User: How can a small helical binder cover an exposed patch of nonpolar side chains while accommodating the charged and polar groups around it? That is the problem posed by this site on a TetR/AcrR family transcriptional regulator from Actinomycetes.

The target: MARDTRQRMIAQAALLFRGRGYAGTGIREIAEAAGANRGVIYHHFPGGKAEVATEVLASVDSMVSPAIAAVCATQDPVPAMHAILAATKFVMTGGEQPPGCTVAAITLGAGPDEPALHTLTRDIFRRWRTPFRECLQRNGFDDDTATNLATLLIAGMEGALVLCRAEDTTEPLDQVAAALEHALTRTN

The starting minibinder: MKTRREKIRDKLDELIAGFQMLETSLRQLAEAIDDDDEDAIDRVLSHIETLIRRMRKLLEEIVEEARQ

Predicted structure:
Amino acid sequence: MARDTRQRMIAQAALLFRGRGYAGTGIREIAEAAGANRGVIYHHFPGGKAEVATEVLASVDSMVSPAIAAVCATQDPVPAMHAILAATKFVMTGGEQPPGCTVAAITLGAGPDEPALHTLTRDIFRRWRTPFRECLQRNGFDDDTATNLATLLIAGMEGALVLCRAEDTTEPLDQVAAALEHALTRTN
Amino acid sequence: MKTRREKIRDKLDELIAGFQMLETSLRQLAEAIDDDDEDAIDRVLSHIETLIRRMRKLLEEIVEEARQ
């Protein structure tokens, strides 16, 4: 019961942060979306929105990081890249909210008074890149090239999501996938 | 821009990605149960419910597109 309410607030906050941005989302909106009042939120999250965001980051990363790792552990770089971007479509463009990445929304919206959120988002983006970098290294790419291409994958994904939102289509993710495939086959 | 076949293929790729994520989440649930980690159990169950709901919607969209 109480755990169900807490998880609903985390899930709704993740969607609202994705859709409206971190700075643009208030505690009242999160409470209303979860079927609770503001007092219930502060009971579960005494640290307010920043504490909610910390839990949201943990929740999103617990879903995304293992999926990237599993794909990268079992596939060569090109099919792994395509699987990651297909999963991006599944997770980050579906539902009632506009396309977007909740982790990116918190990254862009967290202020200088919330340095713990910057640390958490930094670590998450590093964690998302690591399995693909290691996949590339196992497949003959040198360390610098693997690092650059893993960075390009995540940066391209995030940039494509911005375009998906602006253009009301997922085609930018396909275009990034095509460009990455070319880079992956030309570089190795 | 996309043809009907291309739309179906894209949604199929997304659905396949959803099944892969569901498998991973089920393994995480098993680990959380083995660890007696109630917070992890609740979190992973919430993710699984979300995954299944989105996968059902994708399948419905594929069926609808194929019937046109």

Advisor: All the structures and changes in binding discussed here are predictions, not measurements. Two binder helices lie across the target's Met63, Phe90 and Val91, with the target's Arg3, Ser59, Ser62, Lys89 and Asp174 around the edge. Every swap is in the binder, and each variant is compared with the parent, the best design so far.

User: What's the likely effect of glycine 18 to valine?

Advisor: Likely a large loss in binding, so the parent stays. Gly18, in the first helix, only grazes target Phe90, and the variant has no reliable docked structure. A branched side chain may simply not fit there.

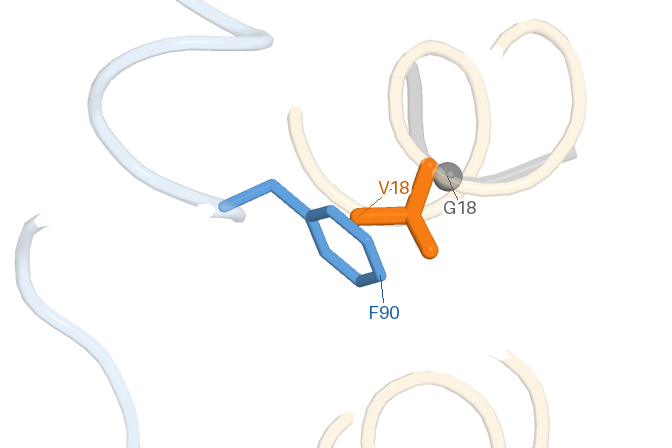
Glycine 18 to valine, overlaid on the parent's pose near target Phe90, with the old side chain gray, the new one orange and target residues blue. Each close-up shows one of several predicted models, with close polar atoms joined by dashes; the text counts only contacts that most of the models share.

User: Is the methionine 21 to isoleucine variant an upgrade or a downgrade?

Advisor: A predicted downgrade, and it is dropped. Met21 rests against target Met63, Phe90 and Val91, whereas the variant cannot be placed with confidence. Isoleucine is also nonpolar, but it branches near the backbone and probably lacks methionine's flexible reach.

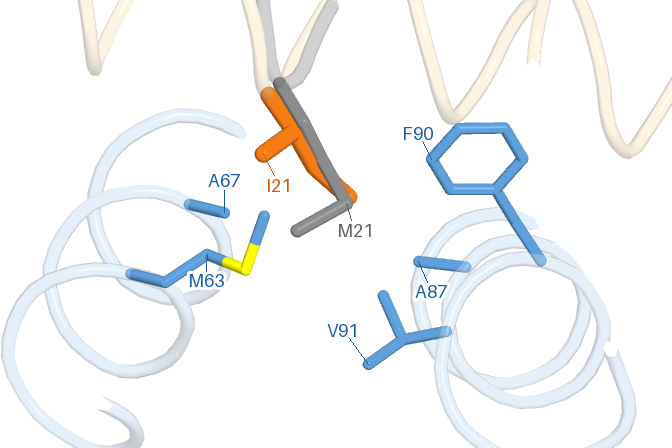
Methionine 21 to isoleucine, with target Met63, Phe90 and Val91.

User: Is the interaction likely to be reinforced by glutamate 38 to proline?

Advisor: No, likely left as is, and the swap is not kept. Glu38, early in the second helix, forms a salt bridge with target Arg3; proline makes no lasting contact. Binder His47 gains a hydrogen bond to target Ser62, so the bridge may be dispensable or compensated for.

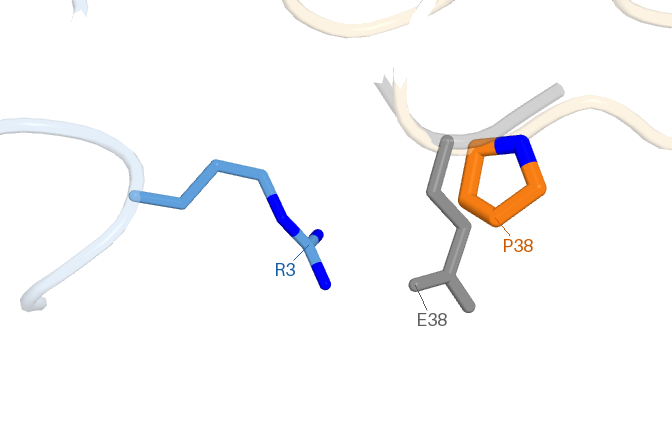
Glutamate 38 to proline, with target Arg3.

User: Evaluate the effect on affinity of aspartate 39 to arginine with arginine 53 to tryptophan.

Advisor: Predicted affinity increases, and this variant becomes the parent. Trp53 lies against target Gly95, where Arg53 had no consistent partner; a flat ring can suit exposed backbone. Asp39 skimmed target Arg3 and Gln7, while Arg39 sits near target Arg6, an unpromising pairing of like charges. This variant cannot separate the two contributions.

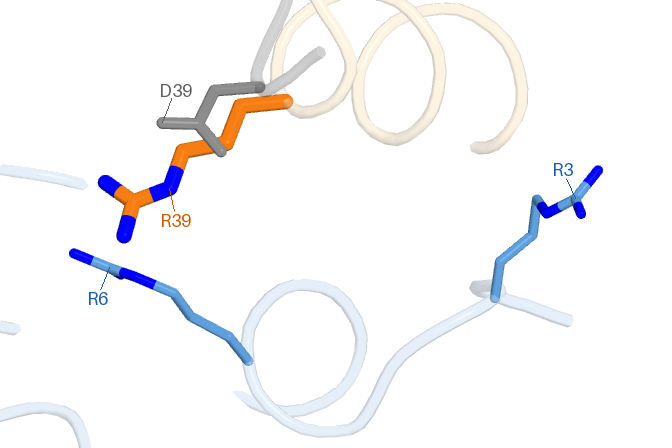
Aspartate 39 to arginine, with target Arg3 and Arg6.

User: How does leucine 58 to valine alter recognition of the target?

Advisor: Modelled recognition improves, making this the new parent. Both side chains touch target Phe90. With valine, binder Arg54 gains a hydrogen bond to that residue's backbone, while binder Met21 loses contact with it. The smaller side chain may let the second helix settle more favorably.

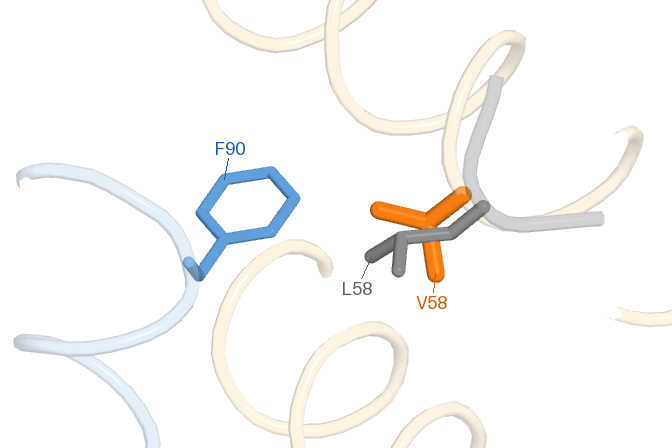
Leucine 58 to valine, with target Phe90.

User: Should I expect lysine 2 to methionine with glutamate 14 to tyrosine to boost binding?

Advisor: No, expect a steep decline; neither swap is kept. In the parent, Lys2 sits in a loop near target Lys89 and forms a salt bridge with target Asp174, while Glu14 leans on target Lys89 and Phe90. The variant has no trustworthy pose. The lost bridge, the bulky ring or both could be responsible.

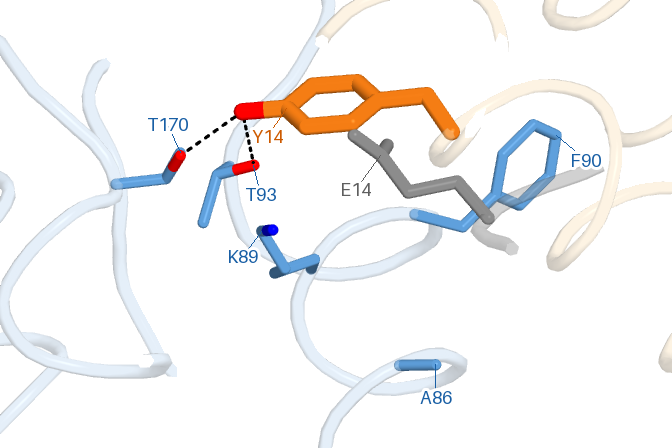
Glutamate 14 to tyrosine, with target Lys89 and Phe90.

User: What's the likely effect of methionine 21 to phenylalanine?

Advisor: Likely a large loss in binding, so Met21 stays. Phenylalanine keeps methionine's contacts with target Met63, Ala67 and Val91 and adds target Ala87 and Phe90. Those contacts don't explain the loss, though a rigid ring may fit these surroundings awkwardly.

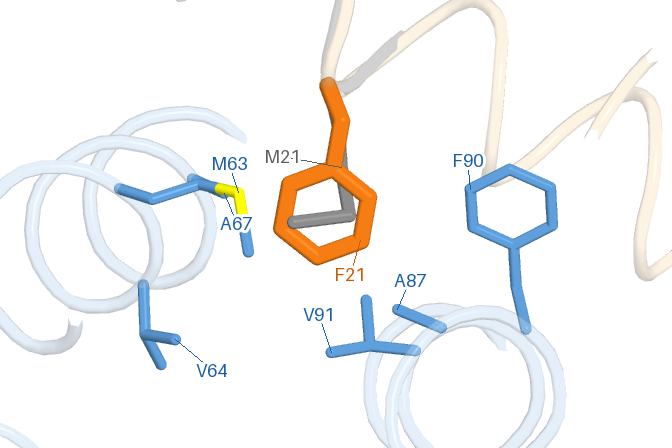
Methionine 21 to phenylalanine, with target Met63, Ala67, Ala87, Phe90 and Val91.

User: Are histidine 47 to serine, leucine 51 to tyrosine and methionine 55 to valine together an upgrade or a downgrade?

Advisor: A predicted downgrade, leaving the parent in place. Ser47 still touches target Met63 but lacks histidine's hydrogen bonds to the side chain and backbone of target Ser59. Tyr51 and Val55 maintain contact with target Phe90, while binder Met21 loses target Met63. The missing bonds are a plausible cause, though no swap is isolated.

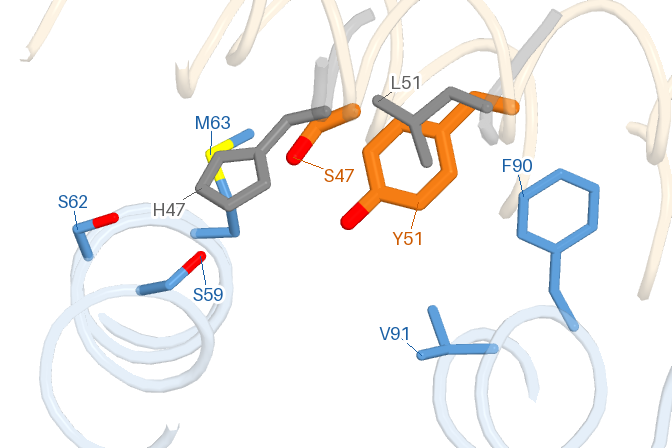
Histidine 47 to serine and leucine 51 to tyrosine, with target Ser59, Met63 and Phe90.

User: Is the interaction likely to be reinforced by glutamate 14 to aspartate, aspartate 42 to glutamate and arginine 43 to serine?

Advisor: No, likely badly undermined, and all are discarded. In the parent, Glu14 meets target Lys89 and Phe90, Asp42 lies near the like-charged target Asp4, and Arg43 touches target Ser59 and hydrogen-bonds to target Ser62. No dependable pose emerges for the variant. Shortening positions 14 and 43 could put their partners out of reach.

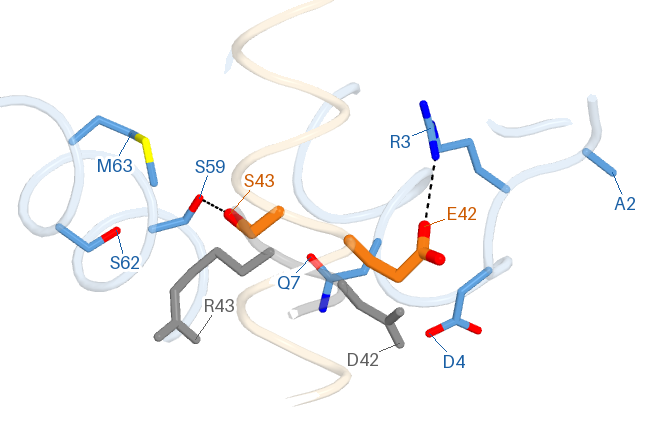
Aspartate 42 to glutamate and arginine 43 to serine, with target Asp4, Ser59 and Ser62.

User: Evaluate the effect on affinity of serine 46 to tyrosine with arginine 54 to lysine.

Advisor: There is no discernible effect on predicted affinity, so the parent stands. Tyr46 keeps serine's contact with target Gln7 and adds target Ala11. Lys54 preserves arginine's contact and backbone hydrogen bond with target Phe90, trading target Gly94 for Val91. Binder Arg43 picks up target Gln7, but binder Trp53 leaves target Gly95. Gains and losses may cancel.

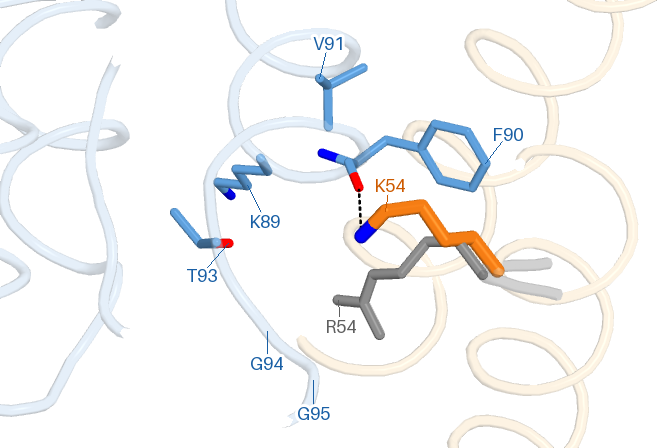
Arginine 54 to lysine, with target Phe90, Val91 and Gly94.

User: How does methionine 21 to isoleucine alter recognition in the current parent?

Advisor: Modelled recognition worsens sharply, and methionine is retained. Met21 reaches target Met63, Ala67 and Val91, while isoleucine touches only target Phe90. This supports the idea that reach and shape matter here beyond being nonpolar.

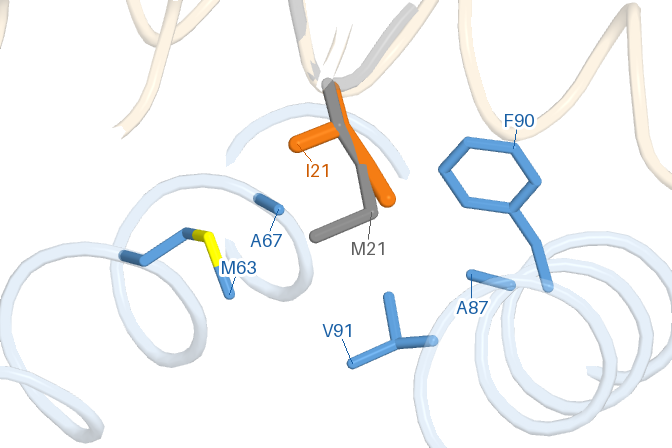
Methionine 21 to isoleucine, with target Met63, Ala67, Phe90 and Val91.

User: Should I expect aspartate 13 to asparagine to boost binding?

Advisor: No, expect no change, and Asp13 stays. Either side chain merely brushes target Ala86 from the first helix, so the charge there appears to matter little.

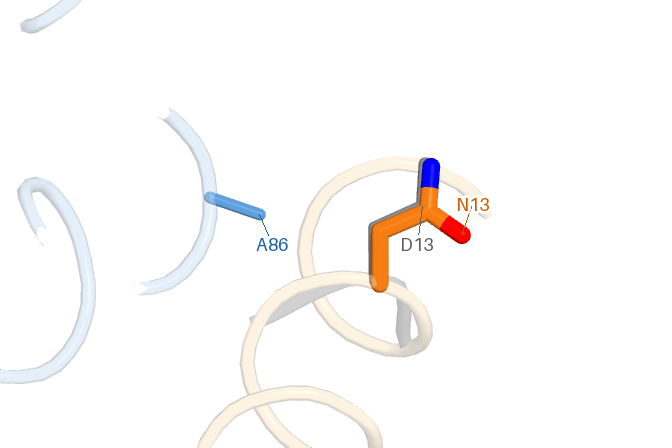
Aspartate 13 to asparagine, with target Ala86.

User: What's the likely effect of glutamate 14 to glutamine, threonine 24 to isoleucine and arginine 54 to lysine?

Advisor: Likely a gain in binding, and all three pass into a new parent. Gln14 keeps glutamate's length and its contacts with target Lys89 and Phe90, while binder Asp10 gains a salt bridge to that lysine. Ile24 extends threonine's contact with target Pro66 to Ala67, a nonpolar surface that should suit it. Lys54 again holds target Phe90 and trades Gly94 for Val91. The credit belongs to the combination.

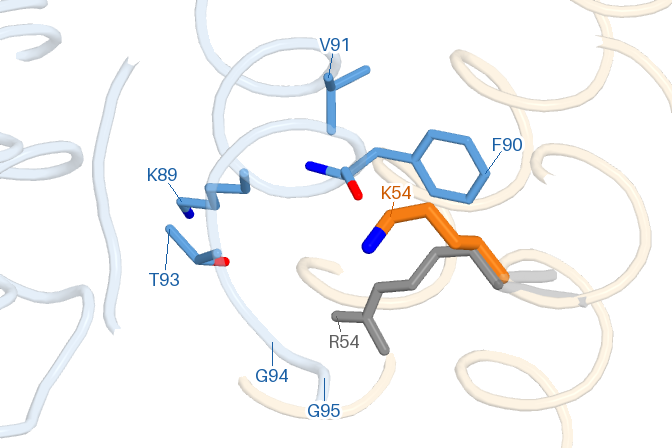
Arginine 54 to lysine, with target Phe90, Val91 and Gly94.

User: Are glutamine 20 to valine, methionine 21 to phenylalanine and serine 46 to tyrosine together an upgrade or a downgrade?

Advisor: Neither; a predicted sideways move, which is not adopted. Gln20 grazed target Val71, whereas Val20 rests on target Ala67. Phe21 again adds target Ala87 and Phe90, and Tyr46 adds target Ala11. Meanwhile, binder Arg43 loses its hydrogen bond to target Ser62, binder His47 its bond to the target Ser59 backbone, and binder Lys54 its contact with target Val91. Phenylalanine's cost thus seems to depend on the surrounding sequence.

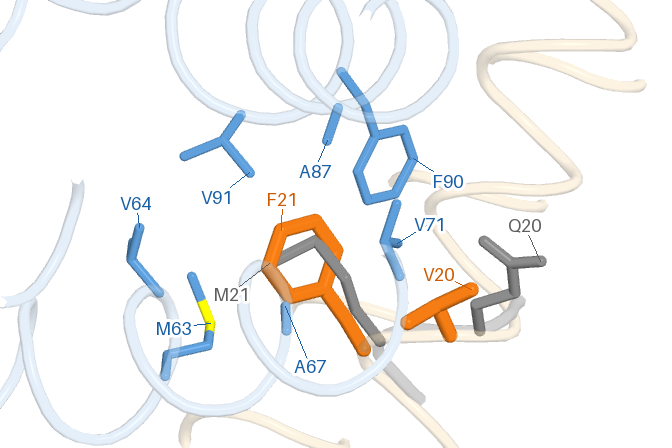
Methionine 21 to phenylalanine and glutamine 20 to valine, with target Met63, Ala67, Val71 and Phe90.

User: Is the interaction likely to be reinforced by glutamine 14 to arginine, arginine 39 to proline and leucine 51 to asparagine?

Advisor: No, likely severely undermined, so the parent remains. Arg14 loses target Phe90 and puts a positive charge against target Lys89. Pro39 gives up arginine's contact with target Arg6, and Asn51 sets a polar group where leucine met target Phe90. Binder Ser46 loses target Gln7, binder His47 loses target Met63, and binder Lys54 exchanges its contact with target Val91 for a backbone hydrogen bond. Any of the swaps could contribute.

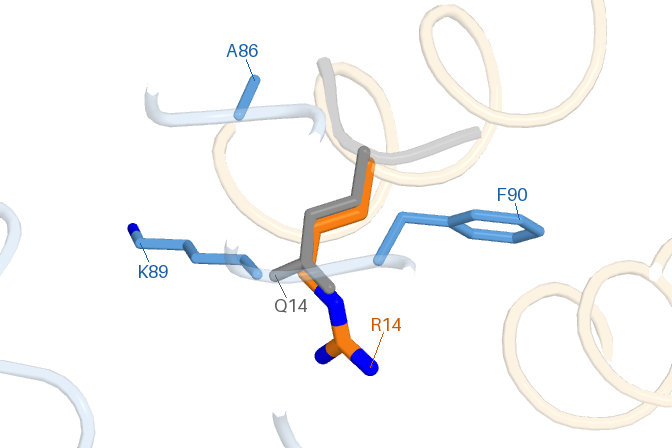
Glutamine 14 to arginine, with target Lys89 and Phe90.

User: Evaluate the effect on affinity of isoleucine 41 to threonine.

Advisor: Computed affinity shows no discernible change, and Ile41 stays. Neither side chain at this second-helix position consistently touches the target, which probably explains the indifference.

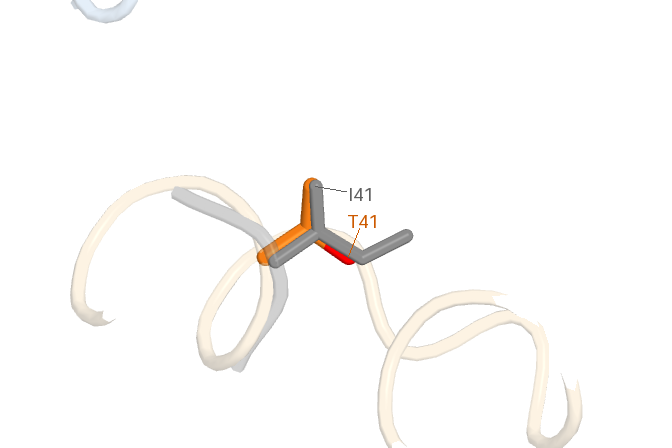
Isoleucine 41 to threonine, with no target residue close enough to be drawn.

User: How does arginine 39 to aspartate alter recognition?

Advisor: Modelled recognition worsens, so Arg39 is kept. Arginine lies against target Arg6 despite their like charges. Aspartate only skims target Gln7, and binder Ser46 loses its contact with that residue. This isolated reversal suggests that arginine's long side chain is useful here, although charge alone would favor aspartate.

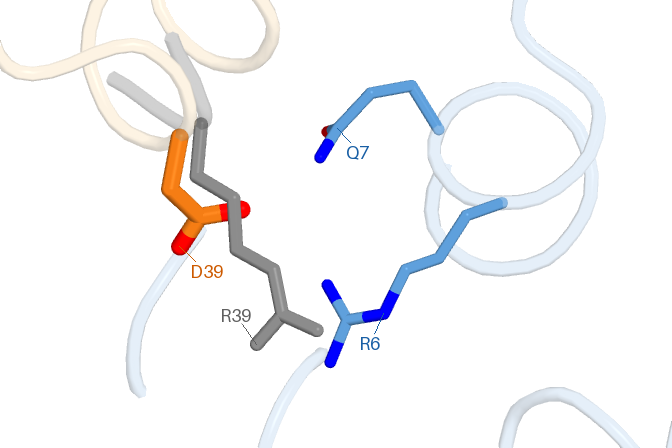
Arginine 39 to aspartate, with target Arg6 and Gln7.

User: Should I expect aspartate 10 to tyrosine, serine 46 to glycine and valine 58 to serine to boost binding?

Advisor: No, expect a large decline; the parent is unchanged. Tyr10 hydrogen-bonds to target Thr170 but forfeits aspartate's salt bridge with target Lys89. Gly46 loses target Gln7 and just grazes target Arg3, while Ser58 scarcely reaches target Phe90. Binder Lys2 also loses its bridge to target Asp174, and binder Lys54 leaves target Val91. The damage is too widespread to assign to one swap.

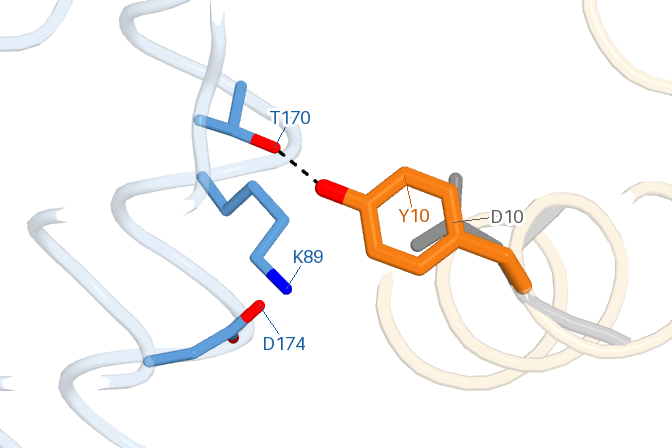
Aspartate 10 to tyrosine, with the parent overlaid on the variant's pose near target Lys89, Thr170 and Asp174.

User: Which design is best overall?

Advisor: The one carrying Gln14, Ile24, Arg39, Trp53, Lys54 and Val58. It is predicted to bind far better than the start, with a confidently modelled interface.

Its sequence: MKTRREKIRDKLDQLIAGFQMLEISLRQLAEAIDDDDERAIDRVLSHIETLIWKMRKVLEEIVEEARQ

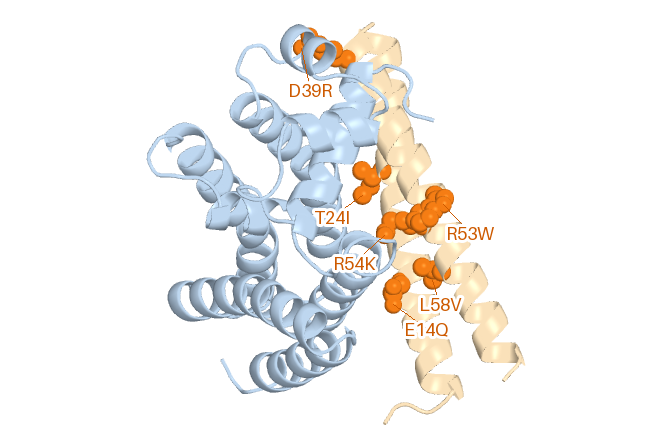
The whole final complex, with the target pale blue, the binder pale orange and side chains that differ from the start as orange spheres.

User: What does this target want from a binder?

Advisor: The predictions favor well-fitted nonpolar cover. Flexible Met21 spans target Met63, Ala67 and Val91, while binder Leu51, Met55 and Val58 gather around target Phe90. Valine is preferred to leucine at 58. Binder Ala17 meets target Ala86 and Ala87, and Ile24 covers target Pro66 and Ala67.

At the edges, they favor polar side chains with enough reach: Gln14 beside target Lys89, Arg39 against target Arg6, Arg43 and His47 bonding to target Ser62 and Ser59, and Lys54 bonding to the target Phe90 backbone. Binder Lys2 and Asp10 pair with target Asp174 and Lys89. Many of these roles are inferred from combined swaps, and Trp53 has no steady contact in the final model.

They argue against valine at binder position 18, isoleucine at 21 and aspartate at 39. Phenylalanine at 21 is risky despite touching more of the target. More tentatively, avoid removing the edge hydrogen bonds and salt bridges just described, or putting small polar side chains at 51 and 58.